Mutating a nanobody against a Nosocomiicoccus iron transport protein

The starting design is a 125-residue nanobody (VHH) that cannot be placed on its target with any confidence, so there is no dependable interface to inspect at the outset. The target is an iron complex transport system ATP-binding protein from Nosocomiicoccus, possibly just one domain of it.

Target sequence: MELFIKELSVHYTNFDLDVHNLSFQKGINMIIGGNGSGKSTLLNGIIGYEFKHRNVLFNNEQLVLNKDVTYLPQNLNRPDMTIKDFTELTSGQNSDDLLKQFDLYHLKNLSCLNVSGGEFKRAAFVQAILENKPILILDEIEQGLDIKYKKEMFQYIKELSKERVVILNVHDLSLVLSYADKIFGMKKGKVNMTTLPNDITADDLSDVFNVPIEITTYNGKRLIVL

Starting design: QVQLVETGGGLVQTGGSLRLSCKASGRTDNIRGMGWFRQAPGKERDFVAKIEWFIYQMTYADSVKGRFTISRDNASNMVYLLMNNLKPEDTAVYYCAAIVLRVSEDGPYKYKDYWGQGTQVTVSS

The predicted pose of the binder on its target:
């Protein structure tokens, strides 16, 4: 199971994206990079139909967005419908068990307009889970969540990644070494680094973000120190 | 190339209801969503409502909230606009539009301008 970028390029006045022969396999594929590195442009290019130089394959066939991909953007508008109806809308599947798991069941009959931003973001994640598509693309979904829900969300993403291609970026770099199966570093519209969590070095991180970053070991686990 | 065809317009009295339909055909596999706009004579096109495919996001203009409902048939490329409690101010040509993703440098998604030919809605006093 593989999402393969044969070609994805665009040329703007102040920015170029140029990505060729990039593979995302089953598991958690994490994209890292500083602001302006092209992370969002890469994700948008995967899901962009009108991207002029775009050739993206899923299992060696042309990617079909509406069939193959669930995309959860960073910013969401709230519909005027109940949490339960919203979470079930795109799949038609019962959401009760997931609503319990993400501490939303007591809110199931409230309008999405009447819950907190964190509660709505968890509801959007429940909808995305229930779509049950082979590719899951997540754009900084952890931002603004309490650490409890951030941890629960990423533990669930890890379980999903056993059977799905998960592509995501994160605002919180502490998640990279804890959850990534593969790491893709971006600078200036190119993927300059592809590596594993156990192989990534402090120099790799410092180069990608253009600021000193350290990695230390505590109780056998590697930790990013900023 | 995406082709959009609107149906369901007509003449209705104040307080009445109409249901507009829009069917997308052609290269529809990468449409992100569809929306409705309206244009009264001598005025610019005004946004009415849109529905997005990813995370099923719906947005309404303030002037139609609570009266108009946009919906989608999950099994097809059909989008509907149910218009209730119609007012003379709602008289316009109603256009269906397709949302197709464009890549922009670190910015939000942009619309591609795929439009239908429009359907006339006339609300009489």
């Amino acid at each position: 199971m593989e999402l393969f970028i044969k070609e994805l390029s665009v040329h703007y006045t102040n920015f170029d994206l140029d990505v060729h022969n990039l593979s995302f396999q089953k598991g958690i594929n994490m994209i890292i990079g500083g602001n302006g590195s092209g992370k969002s442009t890469l994700l948008n290019g995967i899901i962009g139909y009108e991207f002029k130089h775009r050739n993206v394959l899923f299992n060696n066939e042309q990617l079909v967005l509406n069939k193959d991909v669930t995309y959860l953007p960073q910013n969401l508008n709230r519909p005027d419908m109940t949490i339960k109806d919203f979470t079930e809308l795109t799949s038609g599947q019962n959401s009760d068990d997931l609503l319990k798991q993400f501490d939303l069941y007591h809110l199931k009959n409230l309008s999405c307009l009447n819950v907190s931003g964190g509660e709505f973001k968890r509801a959007a994640f429940v909808q995305a889970i229930l779509e049950n598509k082979p590719i899951l693309i997540l754009d900084e979904i952890e931002q603004g969540l309490d650490i409890k829900y951030k941890k629960e969300m990423f533990q669930y993403i890890k379980e999903l990644s056993k059977e799905r291609v998960v592509i995501l970026n994160v605002h919180d770099l502490s998640l990279v070494l804890s959850y990534a199966d593969k790491i893709f570093g971006m600078k200036k519209g190119k993927v300059n680094m592809t590596t594993l969590p156990n192989d990534i070095t402090a120099d790799d991180l410092s180069d990608v973000f253009n600021v000193p970053i350290e990695i230390t070991t505590y109780n056998g686990k590697r930790l990013i120190v900023l | 190339q995406v082709q959009l065809v609107e149906t369901g317009g007509g003449l209705v009295q104040t307080g009445g209801s109409l249901r507009l339909s829009c069917k997308a055909s052609g290269r529809t596999d990468n449409i992100r969503g569809m929306g409705w706009f309206r244009q009264a004579p001598g005025k610019e096109r005004d946004f009415v409502a849109k529905i997005e495919w990813f995370i099923y996001q719906m947005t309404y203009a303030d002037s139609v909230k609570g009266r108009f409902t946009i919906s989608r048939d999950n099994a097809s490329n059909m989008v509907y606009l149910l218009m209730n409690n119609l007012k003379p101010e709602d008289t316009a040509v109603y256009y269906c539009a397709a949302i197709v993703l464009r890549v922009s440098e670190d910015g939000p998604y942009k619309y591609k301008d795929y439009w239908g030919q429009g359907t006339q809605v006339t609300v009489s006093s």

Structures and outcomes alike are computed rather than measured, with each effect judged by comparing predicted interfaces. Numbering is sequential along each chain and follows no antibody scheme. All mutations are in the binder, and target residues are labelled as such.

1. The first candidate carries p.Arg27Tyr + p.Phe54Ala + p.Tyr114Gln, one mutation in each CDR loop. None of the old residues has contacts that can be trusted. This binder is predicted to stick to the target worse than the running best, here the starting design. It also lacks a reliable placement, so contacts cannot explain the loss.

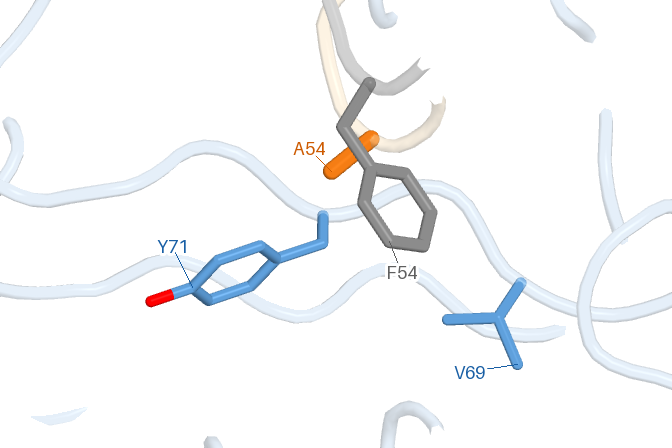
Close-up of p.Phe54Ala with target Val69 and Tyr71, showing the old side chain in gray, the new one in orange and target residues in blue. The close-ups each come from a single predicted structure, whose polar contacts are dashed; some don't hold up in repeat predictions, and the text doesn't count them.

2. Next is p.Phe54Ala + p.Ser104Thr, in CDR2 and CDR3, again at positions without known partners. The predicted effect is a looser hold, and the pose remains uncertain. Both candidates so far remove the Phe54 ring, which suggests it is useful, although neither tests it alone.

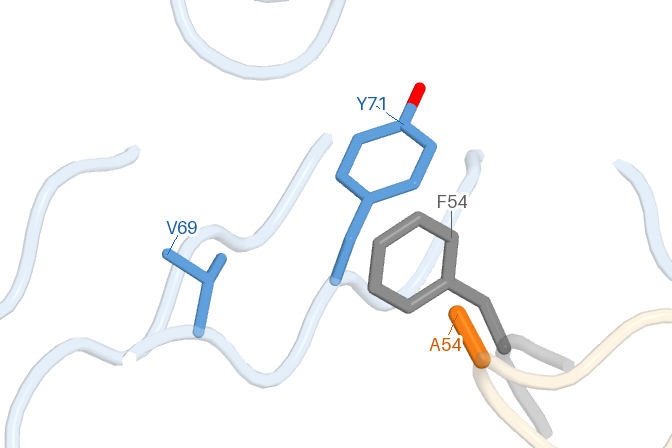
The p.Phe54Ala site beside target Val69 and Tyr71.

3. The pair p.Ile55Glu + p.Tyr109Phe puts a charge into CDR2 and takes a hydroxyl from CDR3, with no established contacts for either old residue. Computed binding comes out weaker, so the starting design stays. Glutamate may be a poor substitute for a hydrophobic side chain, but with the pose still unresolved that is a guess.

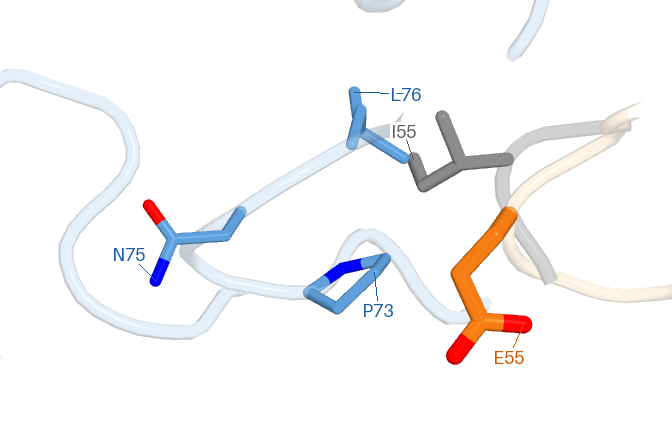
View of p.Ile55Glu with target Pro73, Asn75 and Leu76, the old binder laid onto the new pose.

4. With p.Pro108Tyr + p.Tyr109Asp, adjacent CDR3 residues change, neither having an assignable partner beforehand. In terms of predicted binding, this is an improvement, and it becomes the running best. Neither new residue touches the target consistently. Replacing proline could let the loop adopt another shape, but the two mutations cannot be separated.

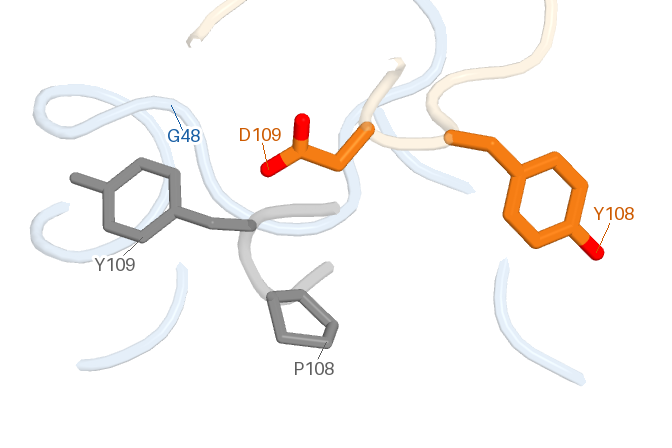
View of p.Pro108Tyr + p.Tyr109Asp with target Gly48, the old binder superposed on the new pose.

5. The single mutation p.Arg102Glu reverses a CDR3 charge at a position with no lasting target contact. The binder bearing it is predicted to stick far better than the running best and takes its place. Glu102 has no regular partner either, but the pose shifts. In CDR1, Asn30 and Arg32 now hydrogen-bond to the backbones of target Leu65 and Tyr49 respectively, and the Ile31 backbone bonds to target Asn66. Binder Tyr56 loses its backbone bond to target Gln127. The benefit seems indirect, perhaps through loop shape or overall charge.

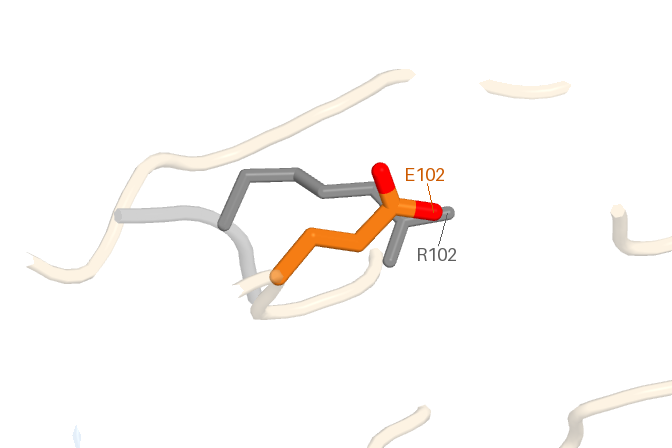
View of p.Arg102Glu, the old binder laid onto the new pose, with no target residue near enough to draw.

6. Now comes p.Val103Thr + p.Tyr111Arg, both in CDR3. Val103 rests against target Gln62, while Tyr111 hydrogen-bonds to the backbone of target Gly48, Tyr49 and Glu50 and lies against target Gly48 and Phe51. The modelled hold is tighter, and both mutations are carried forward. Thr103 stays on target Gln62, but Arg111 only grazes target Phe51. Binder Phe54 and Asp109 also lose their packing with target Tyr71 and Arg54 respectively. These contacts do not explain the gain.

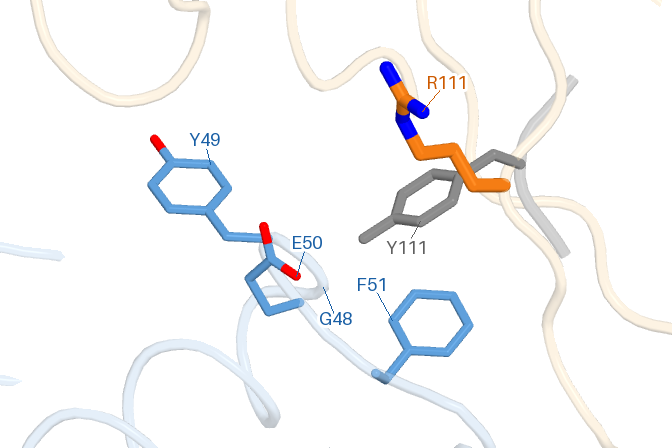
Close-up of p.Tyr111Arg with target Gly48, Tyr49, Glu50 and Phe51.

7. The candidate p.Thr28Val + p.Arg111Pro alters a CDR1 residue whose backbone bonds to target Asn66, along with the arginine brushing target Phe51. Predicted binding comes out about equal to the running best, which is retained. Val28 keeps the bond, as one would expect of a backbone interaction, and Pro111 settles against target Phe51. Neither old side chain appears essential here.

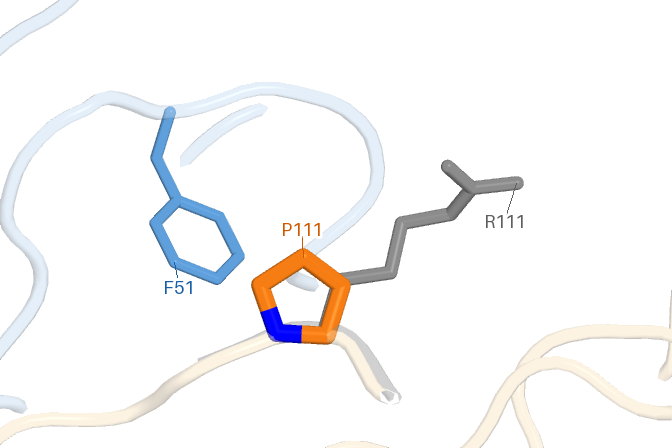
The p.Arg111Pro site next to target Phe51.

8. With p.Tyr108Ser, CDR3 exchanges a residue that by now hydrogen-bonds to target Glu7 and packs against target Glu7, His53 and Asn55. For predicted binding this is a step backward, so tyrosine stays. Serine makes only glancing contact with target Arg54 and Asn55. Binder Phe54, Tyr56 and Asp109 gain packing, but apparently too little to compensate. Serine is probably too short to cover this patch or reach the glutamate.

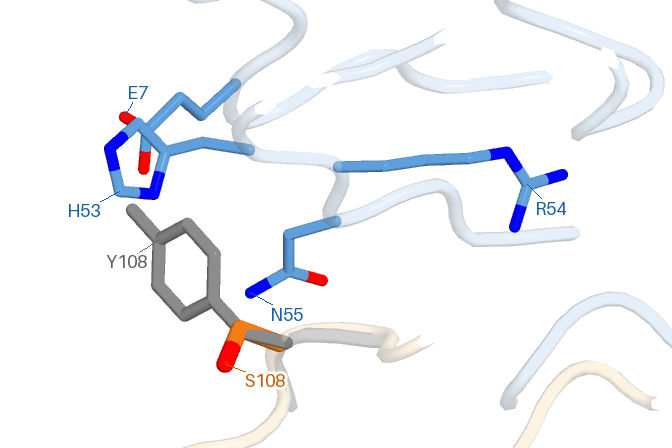
Close-up of p.Tyr108Ser with target Glu7, His53, Arg54 and Asn55.

9. Three leucines enter CDR1 and CDR2 through p.Arg32Leu + p.Trp53Leu + p.Ile55Leu. Arg32 lies against target Gly48 and Tyr49, bonding to the glycine's backbone; Trp53 skims target Asn66; and Ile55 sits on target Pro73 and Leu76. This binder is predicted to stick far better and becomes the running best. Leu32 packs against target Tyr49, Leu53 against target Leu65 and Asn66, and Leu55 against target Leu72, Gln127 and Ala128. The unchanged Phe54 gains target Ile47, Val69 and Tyr71, while several CDR1 backbone bonds to target Asn66 disappear. Better hydrophobic seating of CDR2 likely outweighs those bonds, though no single leucine can take the credit.

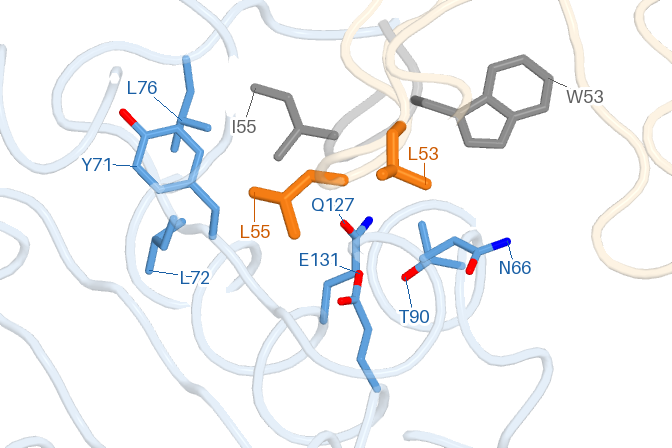
View of p.Trp53Leu + p.Ile55Leu with target residues including Asn66, Tyr71, Leu72, Leu76 and Gln127.

10. Consider p.Asp29Pro + p.Leu55Lys + p.Tyr108Trp. Asp29 in CDR1 touches target Val64 and bonds through its backbone to target Asn66, while Leu55 and Tyr108 sit as just described. The predicted hold is far looser, and the set is dropped. Pro29 makes only faint contact, Lys55 moves to target Tyr71, Pro73 and Leu76, and Trp108 keeps the packing without the bond to target Glu7. Binder Met58 and Thr59 lose their bonds to target Asn77. Lysine may suit the leucine's site poorly, and proline restricts the backbone, but any of the three could be responsible.

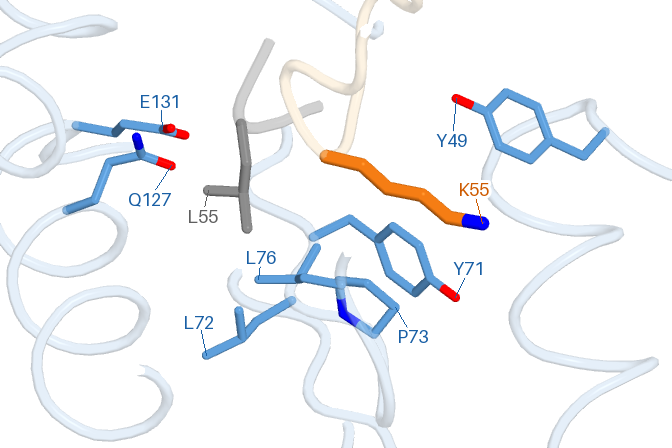
Close-up of p.Leu55Lys with target residues including Tyr71, Leu72, Pro73, Leu76 and Gln127.

11. The pair p.Thr103Lys + p.Asp109Arg adds positive charge to CDR3. Thr103 currently hydrogen-bonds to target Gln62. Asp109 leans on target Phe51 and holds target Arg54 by a salt bridge and a backbone-to-backbone bond. Computed binding comes out far weaker than for the running best, which stands. Lys103 has no consistent contact. Arg109 keeps the backbone bond and finds target Gln62 and Leu63, but puts a positive charge beside target Arg54. Turning attraction into repulsion plausibly contributes, as may losing the threonine's contact.

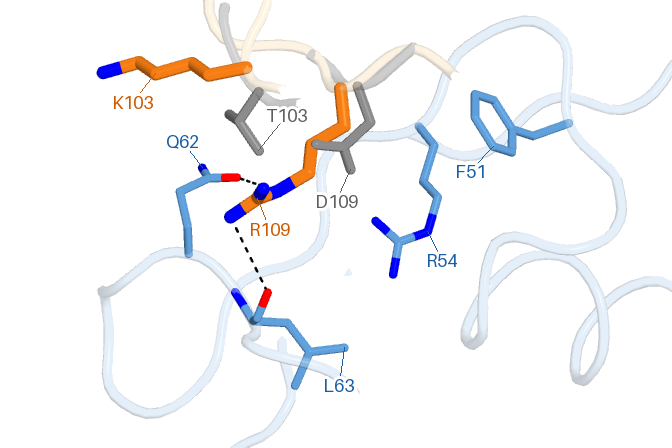
View of p.Thr103Lys + p.Asp109Arg with target Phe51, Arg54, Gln62 and Leu63.

12. All three loops change in p.Asp29Tyr + p.Gln57Glu + p.Leu101Phe. Asp29 contacts target Val64 and Asn66; Gln57 lies along target Leu76 and Asn77, bonding to the latter's backbone; and Leu101 nestles against target Gly48, Phe51 and Leu65. In terms of predicted binding this is a large step backward, and nothing is kept. Tyr29 retains only target Val64, Glu57 bonds to target Asn77 but no longer to its backbone, and Phe101 meets target Arg54 and Leu65. Binder Leu55 slips off target Gln127 and Ala128. Glutamate's lack of an amide donor and the added aromatic bulk are both plausible causes.

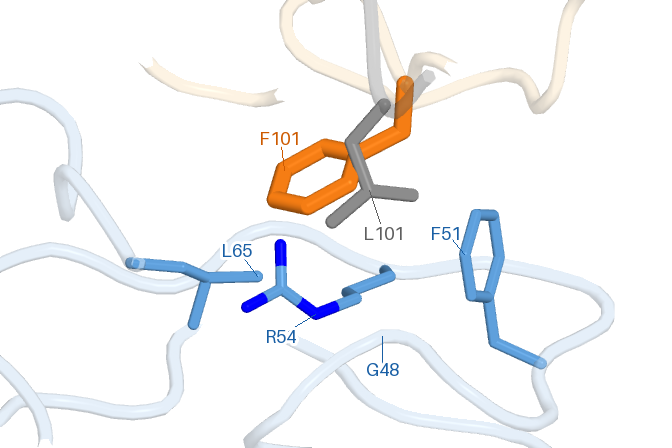
Close-up of p.Leu101Phe with target Gly48, Phe51, Arg54 and Leu65.

13. On its own, p.Tyr56Arg replaces a CDR2 ring that rests on target Leu89 and Thr90, in a helix. The binder bearing it is expected to stick worse than the running best, so it is set aside. Arg56 forms a salt bridge with target Glu131, bonds to target Gln127 and the backbone of target Tyr71, and touches target Leu76. CDR1 gains backbone bonds too. However, binder Glu52 loses its bond to target Tyr49, and binder Leu53 leaves target Leu65 and Asn66. The new polar contacts seem to come at the expense of CDR2's fit.

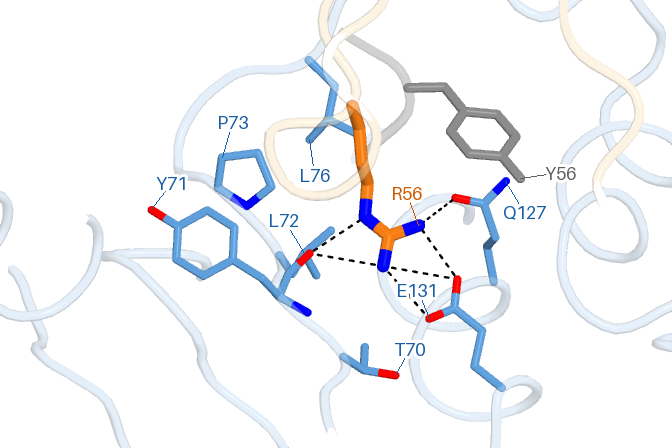
View of p.Tyr56Arg with target Tyr71, Leu76, Gln127 and Glu131, the old binder laid onto the new pose.

14. The combination p.Leu53Trp + p.Tyr56Arg replaces the leucine on target Leu65 and Asn66 as well as the tyrosine on target Leu89 and Thr90. The modelled hold is looser, leaving the running best unchanged. Arg56 finds much the same partners as before, while Trp53 offers only a backbone bond to target Tyr49. Binder Leu55 loses target Leu72 and Gln127. Restoring tryptophan does not rescue the arginine variant, probably because CDR2 packing is again disturbed.

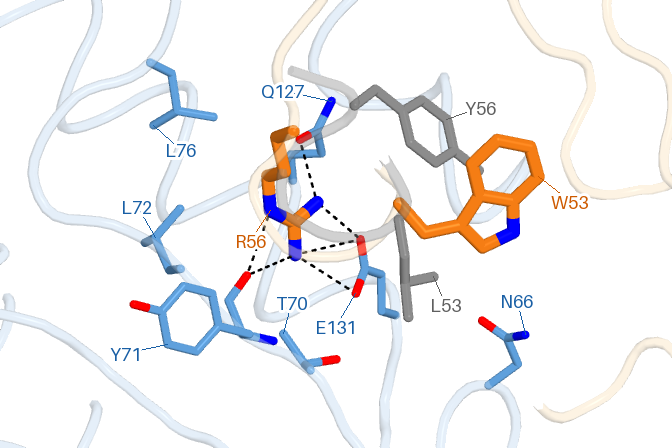
View of p.Leu53Trp + p.Tyr56Arg with target Asn66, Tyr71, Gln127 and Glu131, the old binder superposed on the new pose.

15. The mutation p.Arg111Gln removes a CDR3 charge. In the running best, Arg111 bonds to the backbone of target Gly48 and Tyr49 and packs against target Tyr49 and Phe51. Predicted binding comes out about equal, and arginine is retained. Glutamine preserves those hydrogen bonds and the contact with target Phe51, suggesting that the charge is dispensable.

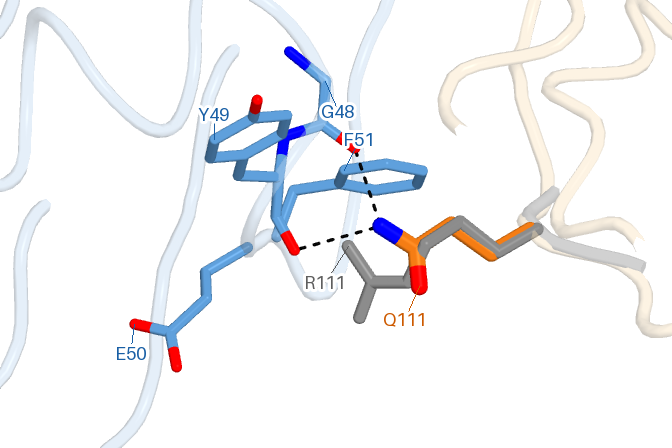
Close-up of p.Arg111Gln with target Gly48, Tyr49, Glu50 and Phe51.

The overall best is candidate 9, which carries p.Arg32Leu + p.Trp53Leu + p.Ile55Leu + p.Arg102Glu + p.Val103Thr + p.Pro108Tyr + p.Tyr109Asp + p.Tyr111Arg. Its interface is modelled with confidence, and it is predicted to bind far better than the starting design.

Final design: QVQLVETGGGLVQTGGSLRLSCKASGRTDNILGMGWFRQAPGKERDFVAKIELFLYQMTYADSVKGRFTISRDNASNMVYLLMNNLKPEDTAVYYCAAIVLETSEDGYDKRKDYWGQGTQVTVSS

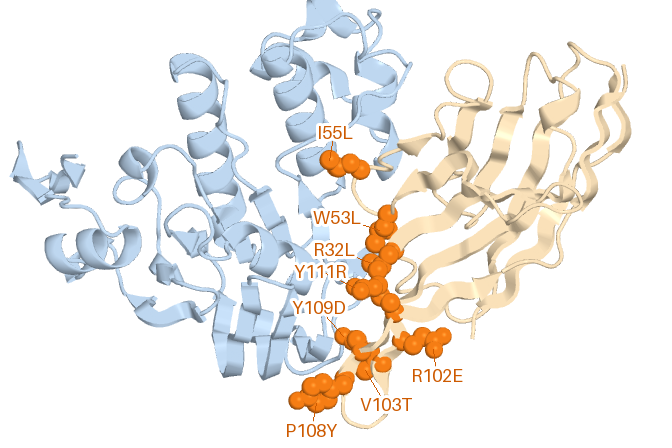
The whole final complex, with the target in pale blue, the binder in pale orange and side chains that differ from the start as orange spheres.

Against this target, the predictions favor a hydrophobic CDR2 centered on Phe54, which contacts target Ile47, Tyr49, Leu65, Val69 and Tyr71. Leucines at binder positions 53 and 55 flank it, Tyr56 covers target Leu89 and Thr90, and binder Leu32 and Leu101 extend the packing. At the edge, binder Gln57, Thr59 and the Met58 backbone hydrogen-bond to target Asn77.

In CDR3, they favor tyrosine at 108 to reach target Glu7, an acidic residue at 109 facing target Arg54, and a small polar residue at 103 beside target Gln62. Glutamate is strongly preferred to arginine at binder position 102 despite making no steady contact, while 111 is tolerant. The preferences at binder positions 56, 102 and 108 rest on single mutations; the others are inferred from contacts and combined changes.

The predictions argue against charged residues at binder positions 55 and 56, added positive charge at 103 and 109, and shrinking the rings at 54 and 108. Larger aromatics at 53 and 101 also appear in candidates predicted to bind worse. Extra hydrogen bonds and salt bridges are not favored when they cost CDR2 its hydrophobic fit.